Side-chain swaps in a minibinder against a Bacillaceae PPC domain protein

The target was a PPC domain-containing protein from Bacillaceae, and the binder was a helical miniprotein of 64 residues.

Target sequence: MSSQVTMNNQVVYGSLDVAEDLMDGILSICKEKHIHSGMVTCIGSLDTTGFTVFKVNEKNKPDGYAEPFMIDEPVELIQATGFICQDESGELDMHLHGIVERMDGSIHAGHFLRGFNKVCITVEFTIIYSHDVTAVRKYNAALNYKTISFTSKST

Starting binder: MTREEMEKKVKELVNSEEFKKILKSYSDRFKEDFDNADDYLKKLDDDELKALLSYVEKLIEEHQ

Predicted starting complex, target first:
């Protein structure tokens, strides 16, 4: 279990324009504003969507990701929520899940694949972030998945 | 399969004439998601990359 508390949160209100990538667009703003740890929420619309879900093996245990579900039509981005972090090399990364509604009214949800989700009309987002919390996403050998660890900058 | 082998294979497949022909029936924005494989392949973890490889392989197989 990993948890941290901070009293020094700040908030970004922002939006992405047509044809920007959902995750890379938000991460570009994080880079510009020197944000390395935070929580993201967003709504809007996507012109292309690519996401997956974890899959289980025959013993019903998590084992990687299922074949991605790719949508090549506009969807409503009903909600996405995620966390800004750094990988082991210090590069910005994000773990993002979301829910979309297709033109036929069907609902789909999943783990977004970075680089495969283009904004259709707009995406509005908030980032709640702190410079007092370090979030690093790295491979967890016991779980066979990348997980985020949160630590504080203590004195 | 190593991460480097998966990256090489995805690049080979998404740049192939077979894949480009299949994507002609897709939107321009969908095609653009697969452009510049060096960029997006570095941003996916090993499990995500394996899943993307499976997607590309299956898409090509289904159109043969």
């Amino acid at each position: 279990m990993s948890s941290q508390v901070t009293m020094n949160n700040q908030v970004v209100y922002g939006s992405l324009d047509v044809a920007e990538d959902l995750m890379d667009g938000i991460l570009s703003i994080c880079k510009e504003k020197h944000i390395h740890s935070g929580m993201v929420t967003c709504i809007g619309s996507l012109d292309t969507t690519g996401f997956t879900v974890f899959k289980v093996n025959e013993k019903n245990k998590p084992d990687g990701y299922a074949e991605p579900f790719m949508i090549d039509e506009p969807v409503e981005l009903i909600q996405a929520t995620g966390f800004i972090c750094q990988d082991e090399s210090g590069e910005l990364d994000m773990h993002l899940h979301g829910i979309v509604e297709r033109m036929d009214g069907s609902i789909h949800a999943g783990h977004f694949l970075r680089g495969f989700n283009k904004v259709c009309i707009t995406v509005e987002f908030t980032i709640i972030y702190s410079h007092d919390v370090t979030a690093v996403r790295k491979y967890n050998a016991a779980l066979n998945y990348k997980t985020i660890s949160f630590t504080s900058k203590s004195t | 399969m190593t991460r480097e082998e998966m990256e090489k294979k995805v690049k080979e497949l998404v740049n192939s004439e077979e894949f480009k022909k299949i994507l002609k029936s897709y939107s321009d924005r969908f095609k653009e998601d697969f452009d510049n494989a060096d960029d997006y392949l570095k941003k996916l973890d090993d499990d995500e990359l394996k899943a993307l490889l499976s997607y590309v392989e299956k898409l090509i197989e289904e159109h043969q």

The site lay mostly on the target's loops and strands. It offered greasy surfaces at Tyr65, Pro68, Met70 and Phe116, among acidic groups (Asp24, Asp47, Glu67, Asp72) and basic ones (Arg114, Lys118). All structures and binding effects here were computed, not measured, and could be mistaken.

Each swap below was made in the binder, and each trial was compared with the baseline, the best design up to that point.

Trial 1. With Tyr26Leu + Asp47Gln, predicted recognition of the target deteriorated sharply. Binder Tyr26 had rested against target Asp72 from a loop, and the smaller leucine hardly reached it. Gln47, in helix 5, stayed on target Gly64 and Tyr65 and added a hydrogen bond to Asn144, evidently not enough to rescue the pair.

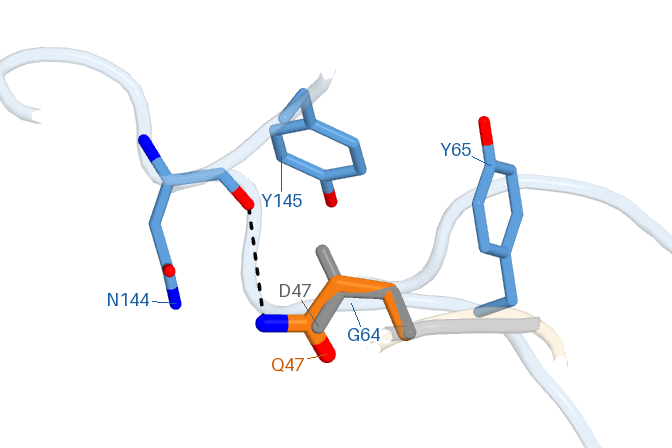
Asp47Gln near target Gly64, Tyr65, Asn144 and Tyr145, with the old side chain gray, the new one orange and target residues blue. Only one of the repeated predictions is pictured each time, with dashes for its possible hydrogen bonds; the text goes by what most predictions agree on, which may be fewer bonds.

Trial 2. The Leu44Asp + Tyr55Phe variant was predicted to bind far worse. Binder Tyr55 had covered target Glu67, Pro68 and Met70, while loop residue Leu44 only grazed target Arg114. The variant could not be placed reliably, so the cost of losing the hydroxyl or adding the charge remained unknown.

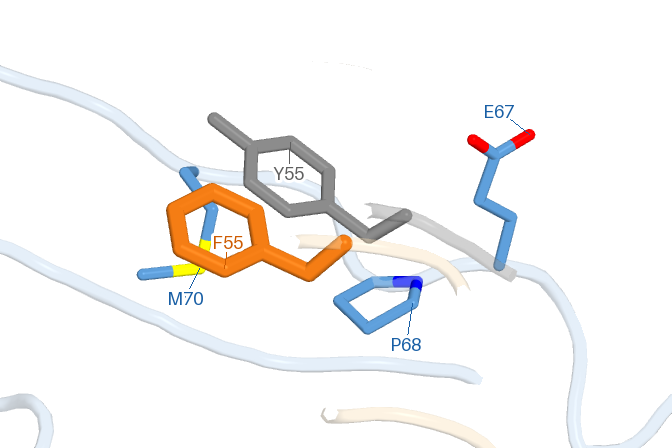
Tyr55Phe beside target Glu67, Pro68 and Met70.

Trial 3. Predicted affinity for Ser27Glu + Asp33Glu fell steeply. Binder Ser27 had hydrogen-bonded to target Asp72, and Asp33, in helix 3, had engaged target Thr48, Phe116 and Lys118. No trustworthy complex emerged, though a glutamate facing Asp72 would plausibly be repelled.

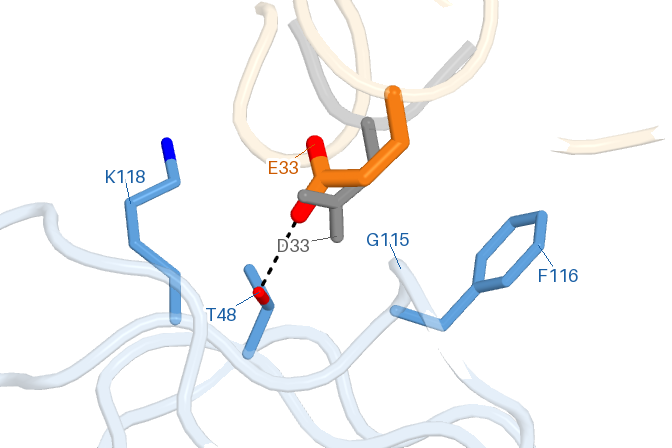
Asp33Glu with target Thr48, Gly115, Phe116 and Lys118.

Trial 4. Swapping in Tyr40Ile + Lys58Arg gave a stronger predicted binder. Ile40, in helix 4, sat against target Phe116 as the tyrosine had, and Arg58 preserved the salt bridge to target Glu67. Binder Leu44 now touched target Leu113, and binder Asp39 no longer lay near the like charge of target Asp24. A subtly better fit may explain the gain, which belonged to the pair. Both swaps entered the baseline.

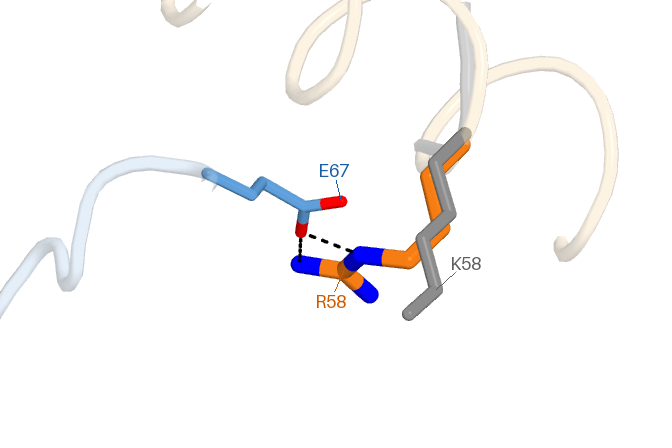
Lys58Arg beside target Glu67.

Trial 5. Computed binding for Phe30Leu + Asp47Gln was much weaker. Binder Phe30, in helix 3, had spanned target Thr48, Met70 and Asp72, whereas leucine reached only Asp72. Gln47 again hydrogen-bonded to target Asn144, so the lost ring looked the likelier cause.

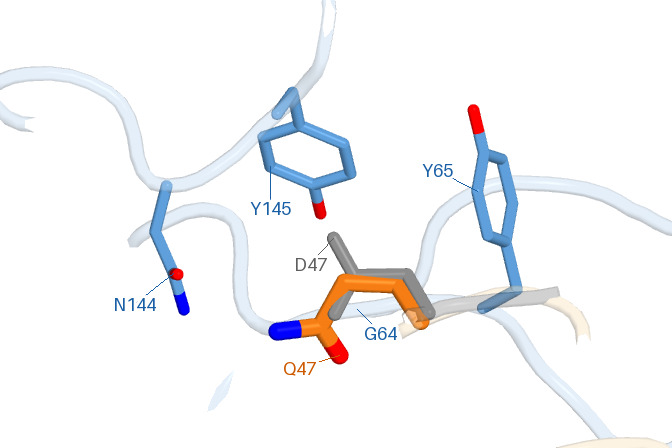
Asp47Gln among target Gly64, Tyr65, Asn144 and Tyr145.

Trial 6. With Ser27Lys + Ile40Phe in place, the model fell far short of the baseline. Lysine might seem a natural partner for target Asp72, but it made no lasting contact, and the hydrogen bonds of binder Ser27 vanished. Phe40 still met target Phe116, although binder Asp39 was again close to target Asp24.

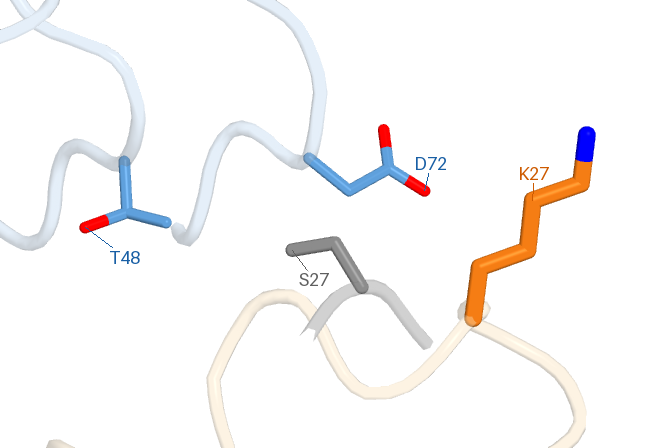
Ser27Lys with target Thr48 and Asp72.

Trial 7. Phe34Tyr + Ala51Glu badly impaired predicted recognition. Binder Phe34 had leaned on target Phe116, and Ala51 had nestled against target Tyr65 and Pro68. Both swaps added polar bulk at greasy contacts, a plausible problem, but the variant's position was too uncertain to confirm it.

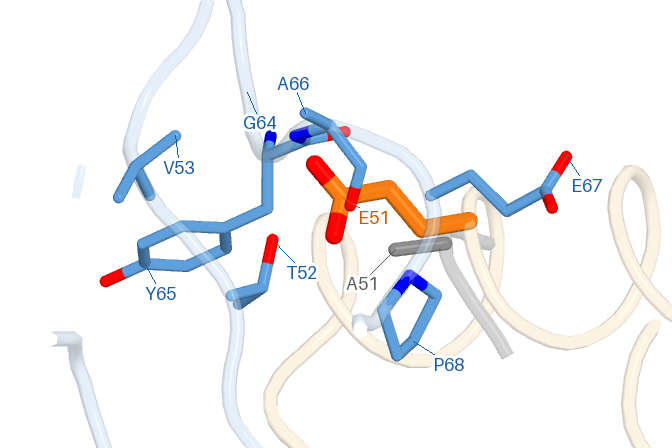
Ala51Glu, laid onto the earlier design's pose, near target Tyr65, Glu67 and Pro68.

Trial 8. The Arg29Asp + Asp33Ser variant was predicted to bind about as well as the baseline. Binder position 29 traded a salt bridge with target Asp47 for a like-charge encounter, while touching target Lys118. Ser33 gave up target Thr48 and Lys118 but stayed on Phe116 and hydrogen-bonded to the Gly115 backbone. A loss and a gain may have cancelled, and neither swap was kept.

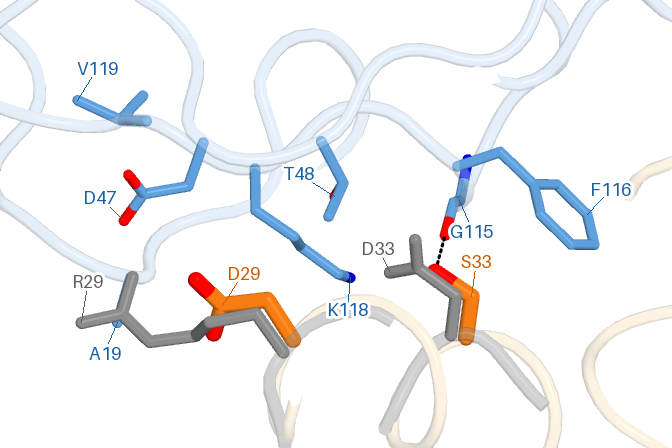
Arg29Asp and Asp33Ser with target Asp47, Thr48, Gly115, Phe116 and Lys118.

Trial 9. Predicted affinity for Lys43Arg + Arg58Met stayed roughly flat. Arg43, in helix 4, retained the salt bridge to target Asp24 and also touched Gly115. Met58 lay against target Glu67 without a salt bridge, suggesting that this charge pair was dispensable here. The baseline stood.

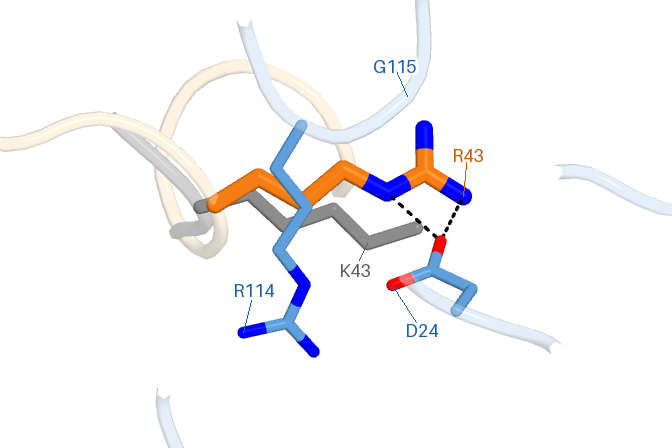
Lys43Arg with target Asp24, Arg114 and Gly115.

Trial 10. Swapping in Asp33Ser + Asp47Trp produced a tighter predicted binder. Ser33 again found the backbone of target Gly115. Trp47 kept target Gly64 and Tyr65, extended to Tyr145 and hydrogen-bonded to the Asn144 backbone, contacts well suited to a broad ring carrying an NH donor. Binder Ser54 also gained a hydrogen bond to target Glu67. Both swaps were carried forward, their separate shares unknown.

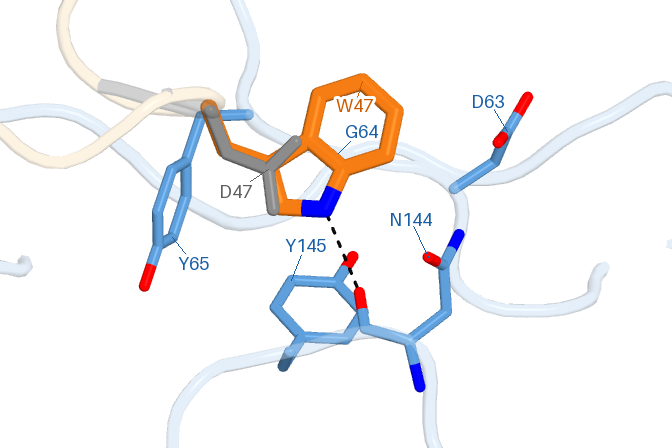
Asp47Trp among target Asp63, Gly64, Tyr65, Asn144 and Tyr145.

Trial 11. Computed binding for Tyr26Leu + Trp47Gln was far weaker. Gln47 could hydrogen-bond to target Asn144 but lost Tyr145. Leu26 only brushed target Asp72, and neighboring binder Ser27 lost its backbone hydrogen bond there. Both ends of the interface appeared to suffer.

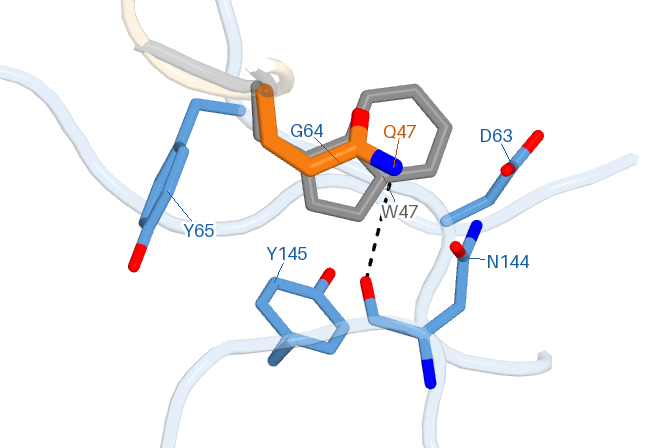
Trp47Gln near target Gly64, Tyr65, Asn144 and Tyr145.

Trial 12. With Glu7Ile + Arg29Asn, the model underperformed the baseline. Binder position 7, in helix 1, had no steady target contact either way. Asn29 replaced the salt bridge to target Asp47 with a hydrogen bond and let go of target Ala19. That was the more direct explanation, though an indirect effect of Ile7 remained possible.

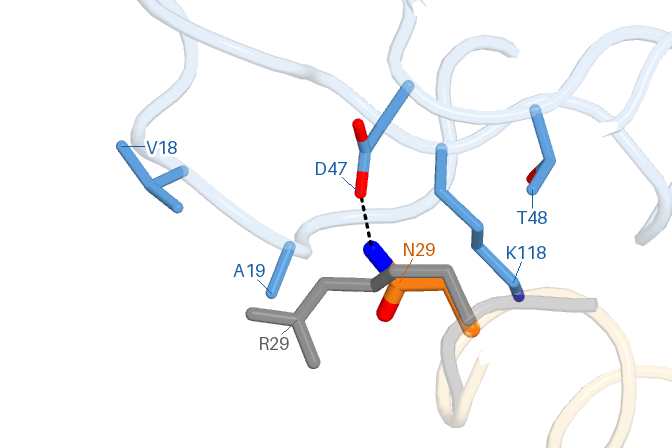
Arg29Asn with target Ala19, Asp47 and Lys118.

Trial 13. Under Tyr26Leu + Phe30Leu, predicted recognition worsened greatly. Both binder rings had rested on target Asp72. Leu26 scarcely met it, Leu30 kept only target Met70, and binder Ser27 lost its backbone hydrogen bond. The leucines were probably too small to hold this corner in place.

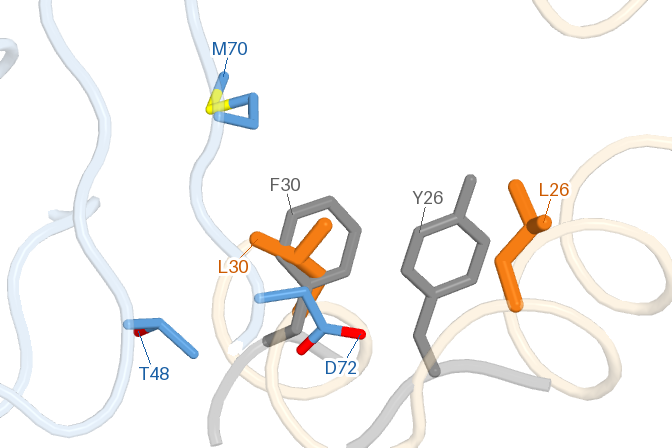
Phe30Leu and Tyr26Leu with target Thr48, Met70 and Asp72.

Trial 14. The Lys43Ala + Glu48Leu variant was predicted to bind worse. Ala43 forfeited the salt bridge to target Asp24. Leu48, in helix 5, still touched target Tyr65 and Leu113 but could not hydrogen-bond to His111 as glutamate had. Greasy contact apparently did not replace these polar links.

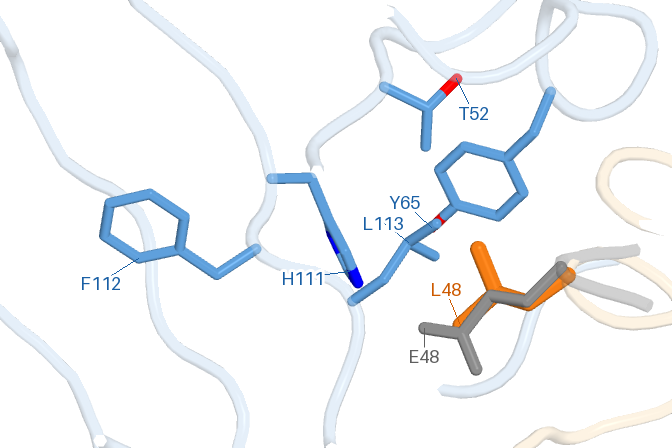
Glu48Leu among target Tyr65, His111 and Leu113.

Trial 15. Predicted affinity for Arg29Asn + Phe30Leu dropped heavily. Asn29 again lacked the salt bridge to target Asp47, Leu30 lost target Met70, and binder Tyr26 came off target Asp72. The fall exceeded that of trial 12, which shared Asn29, pointing toward the missing Phe30 ring.

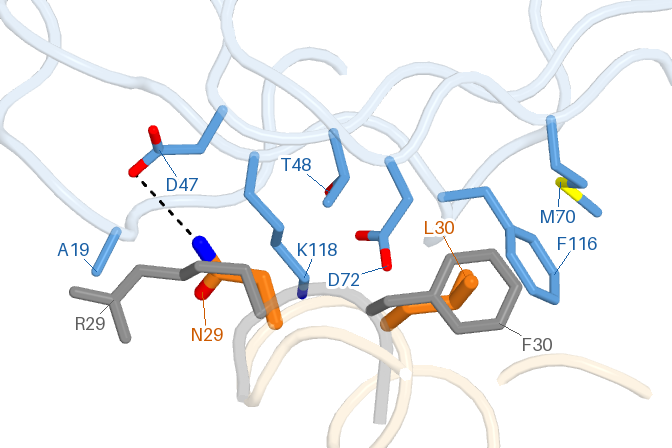
Arg29Asn and Phe30Leu with target Asp47, Thr48, Met70, Asp72 and Lys118.

Trial 16. Swapping in Tyr26Leu + Ser54Ala left a much weaker predicted binder. Leu26 once more fell short of target Asp72, and Ala54, in helix 5, had no hydroxyl to offer target Glu67. Since Tyr26Leu had accompanied large losses with other partners too, this said little about Ser54 alone.

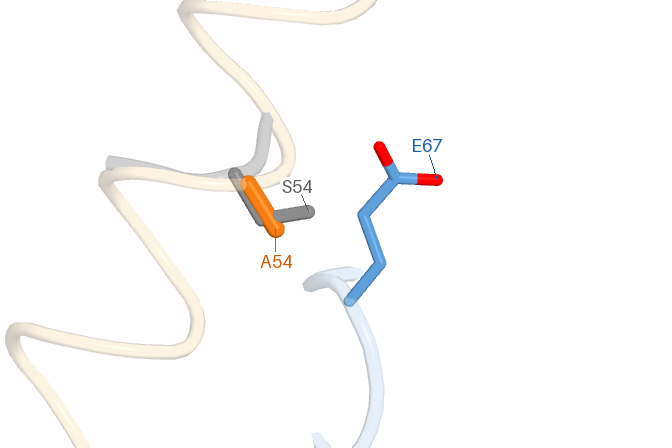
Ser54Ala beside target Glu67.

Trial 17. Computed binding for Lys43Leu + Tyr55His weakened markedly. Leu43 kept target Arg114 but lost the Asp24 salt bridge. His55 retained the tyrosine's partners and hydrogen-bonded to target Glu67, while binder Ser54 stopped doing so. These changes did not fully explain so large a drop.

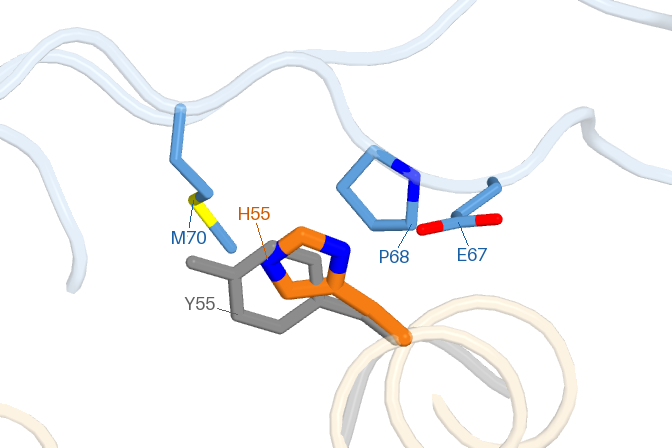
Tyr55His with target Glu67, Pro68 and Met70.

Trial 18. With Lys43Glu + Tyr55Ala in place, the model trailed the baseline. Glu43 formed a salt bridge with target Arg114 but faced the like charge of Asp24. Ala55 lost target Pro68 and Met70. The penalty was milder than in trial 17 despite the missing ring, so packing at binder position 55 could not be the whole story.

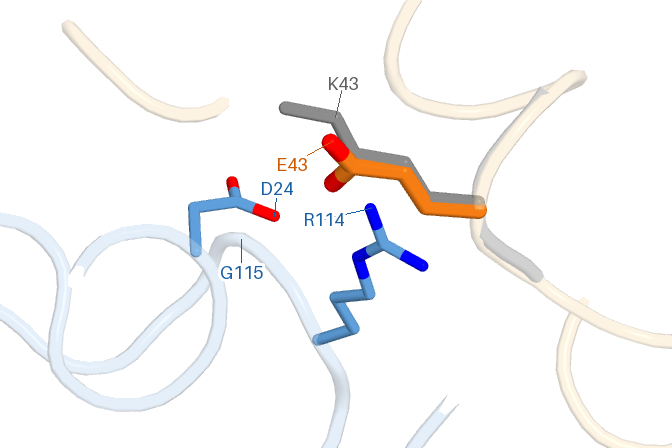
Lys43Glu with target Asp24, Arg114 and Gly115.

Trial 19. Glu32Lys + Tyr55Glu severely reduced predicted recognition. Lys32, in helix 3, came to rest against target Lys118. Glu55 lost target Met70 and put a negative charge beside Glu67, which lost its hydrogen bond from binder Ser54 and its salt bridge with binder Arg58. Repulsion there was a reasonable suspect.

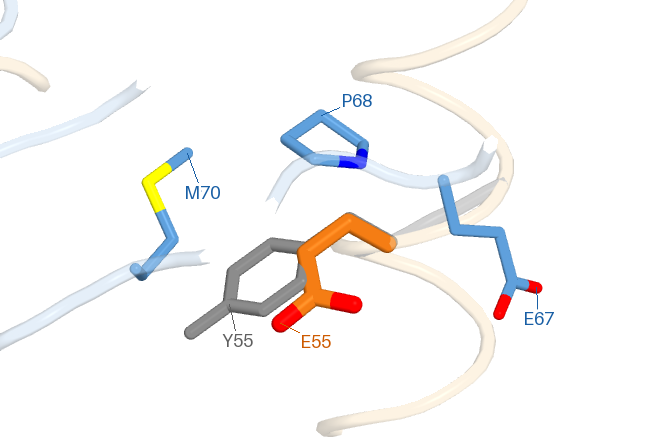
Tyr55Glu with target Glu67, Pro68 and Met70.

The best design overall came from trial 10 and carried Asp33Ser + Tyr40Ile + Asp47Trp + Lys58Arg. It was predicted to bind better than the start, with a confidently modelled interface.

Final binder: MTREEMEKKVKELVNSEEFKKILKSYSDRFKESFDNADDILKKLDDWELKALLSYVERLIEEHQ

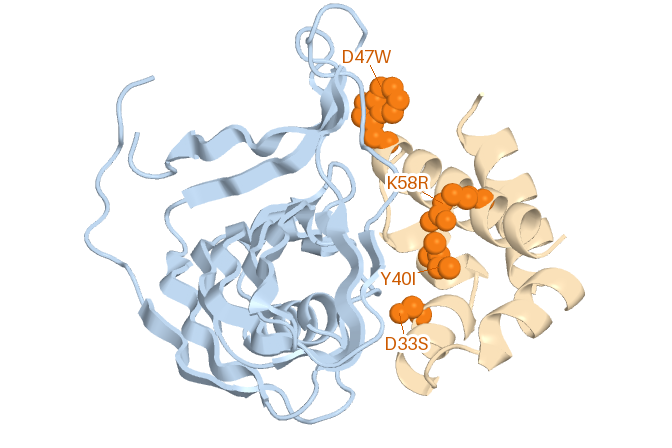
The whole final complex, with the target pale blue, the binder pale orange and side chains that differ from the start as orange spheres.

As for what this target wanted, the predictions favored large rings at both ends of the interface: binder Tyr26 and Phe30 over target Asp72 and Met70, and binder Trp47 against target Gly64, Tyr65 and Tyr145. Between them, the favored design surrounded target Phe116 with nonpolar Phe34, Ile40 and Leu52, and met target Pro68 with a small Ala51 and an aromatic Tyr55.

The favored polar pairings were binder Ser27 with target Asp72, Ser33 with the target Gly115 backbone, Glu48 with target His111, and lysine or arginine at binder position 43 with target Asp24. Binder Arg29 and Arg58 paired with target Asp47 and Glu67, although each could be replaced in one combination without an evident predicted cost.

The predictions argued against leucine at binder position 26 or 30, long charged side chains at 27, polar bulk near 34 and 51, and any tested replacement of Tyr55. Because every swap came with a partner, these preferences were inferences, best supported at positions 26 and 30, where the same swap accompanied large predicted losses in different combinations.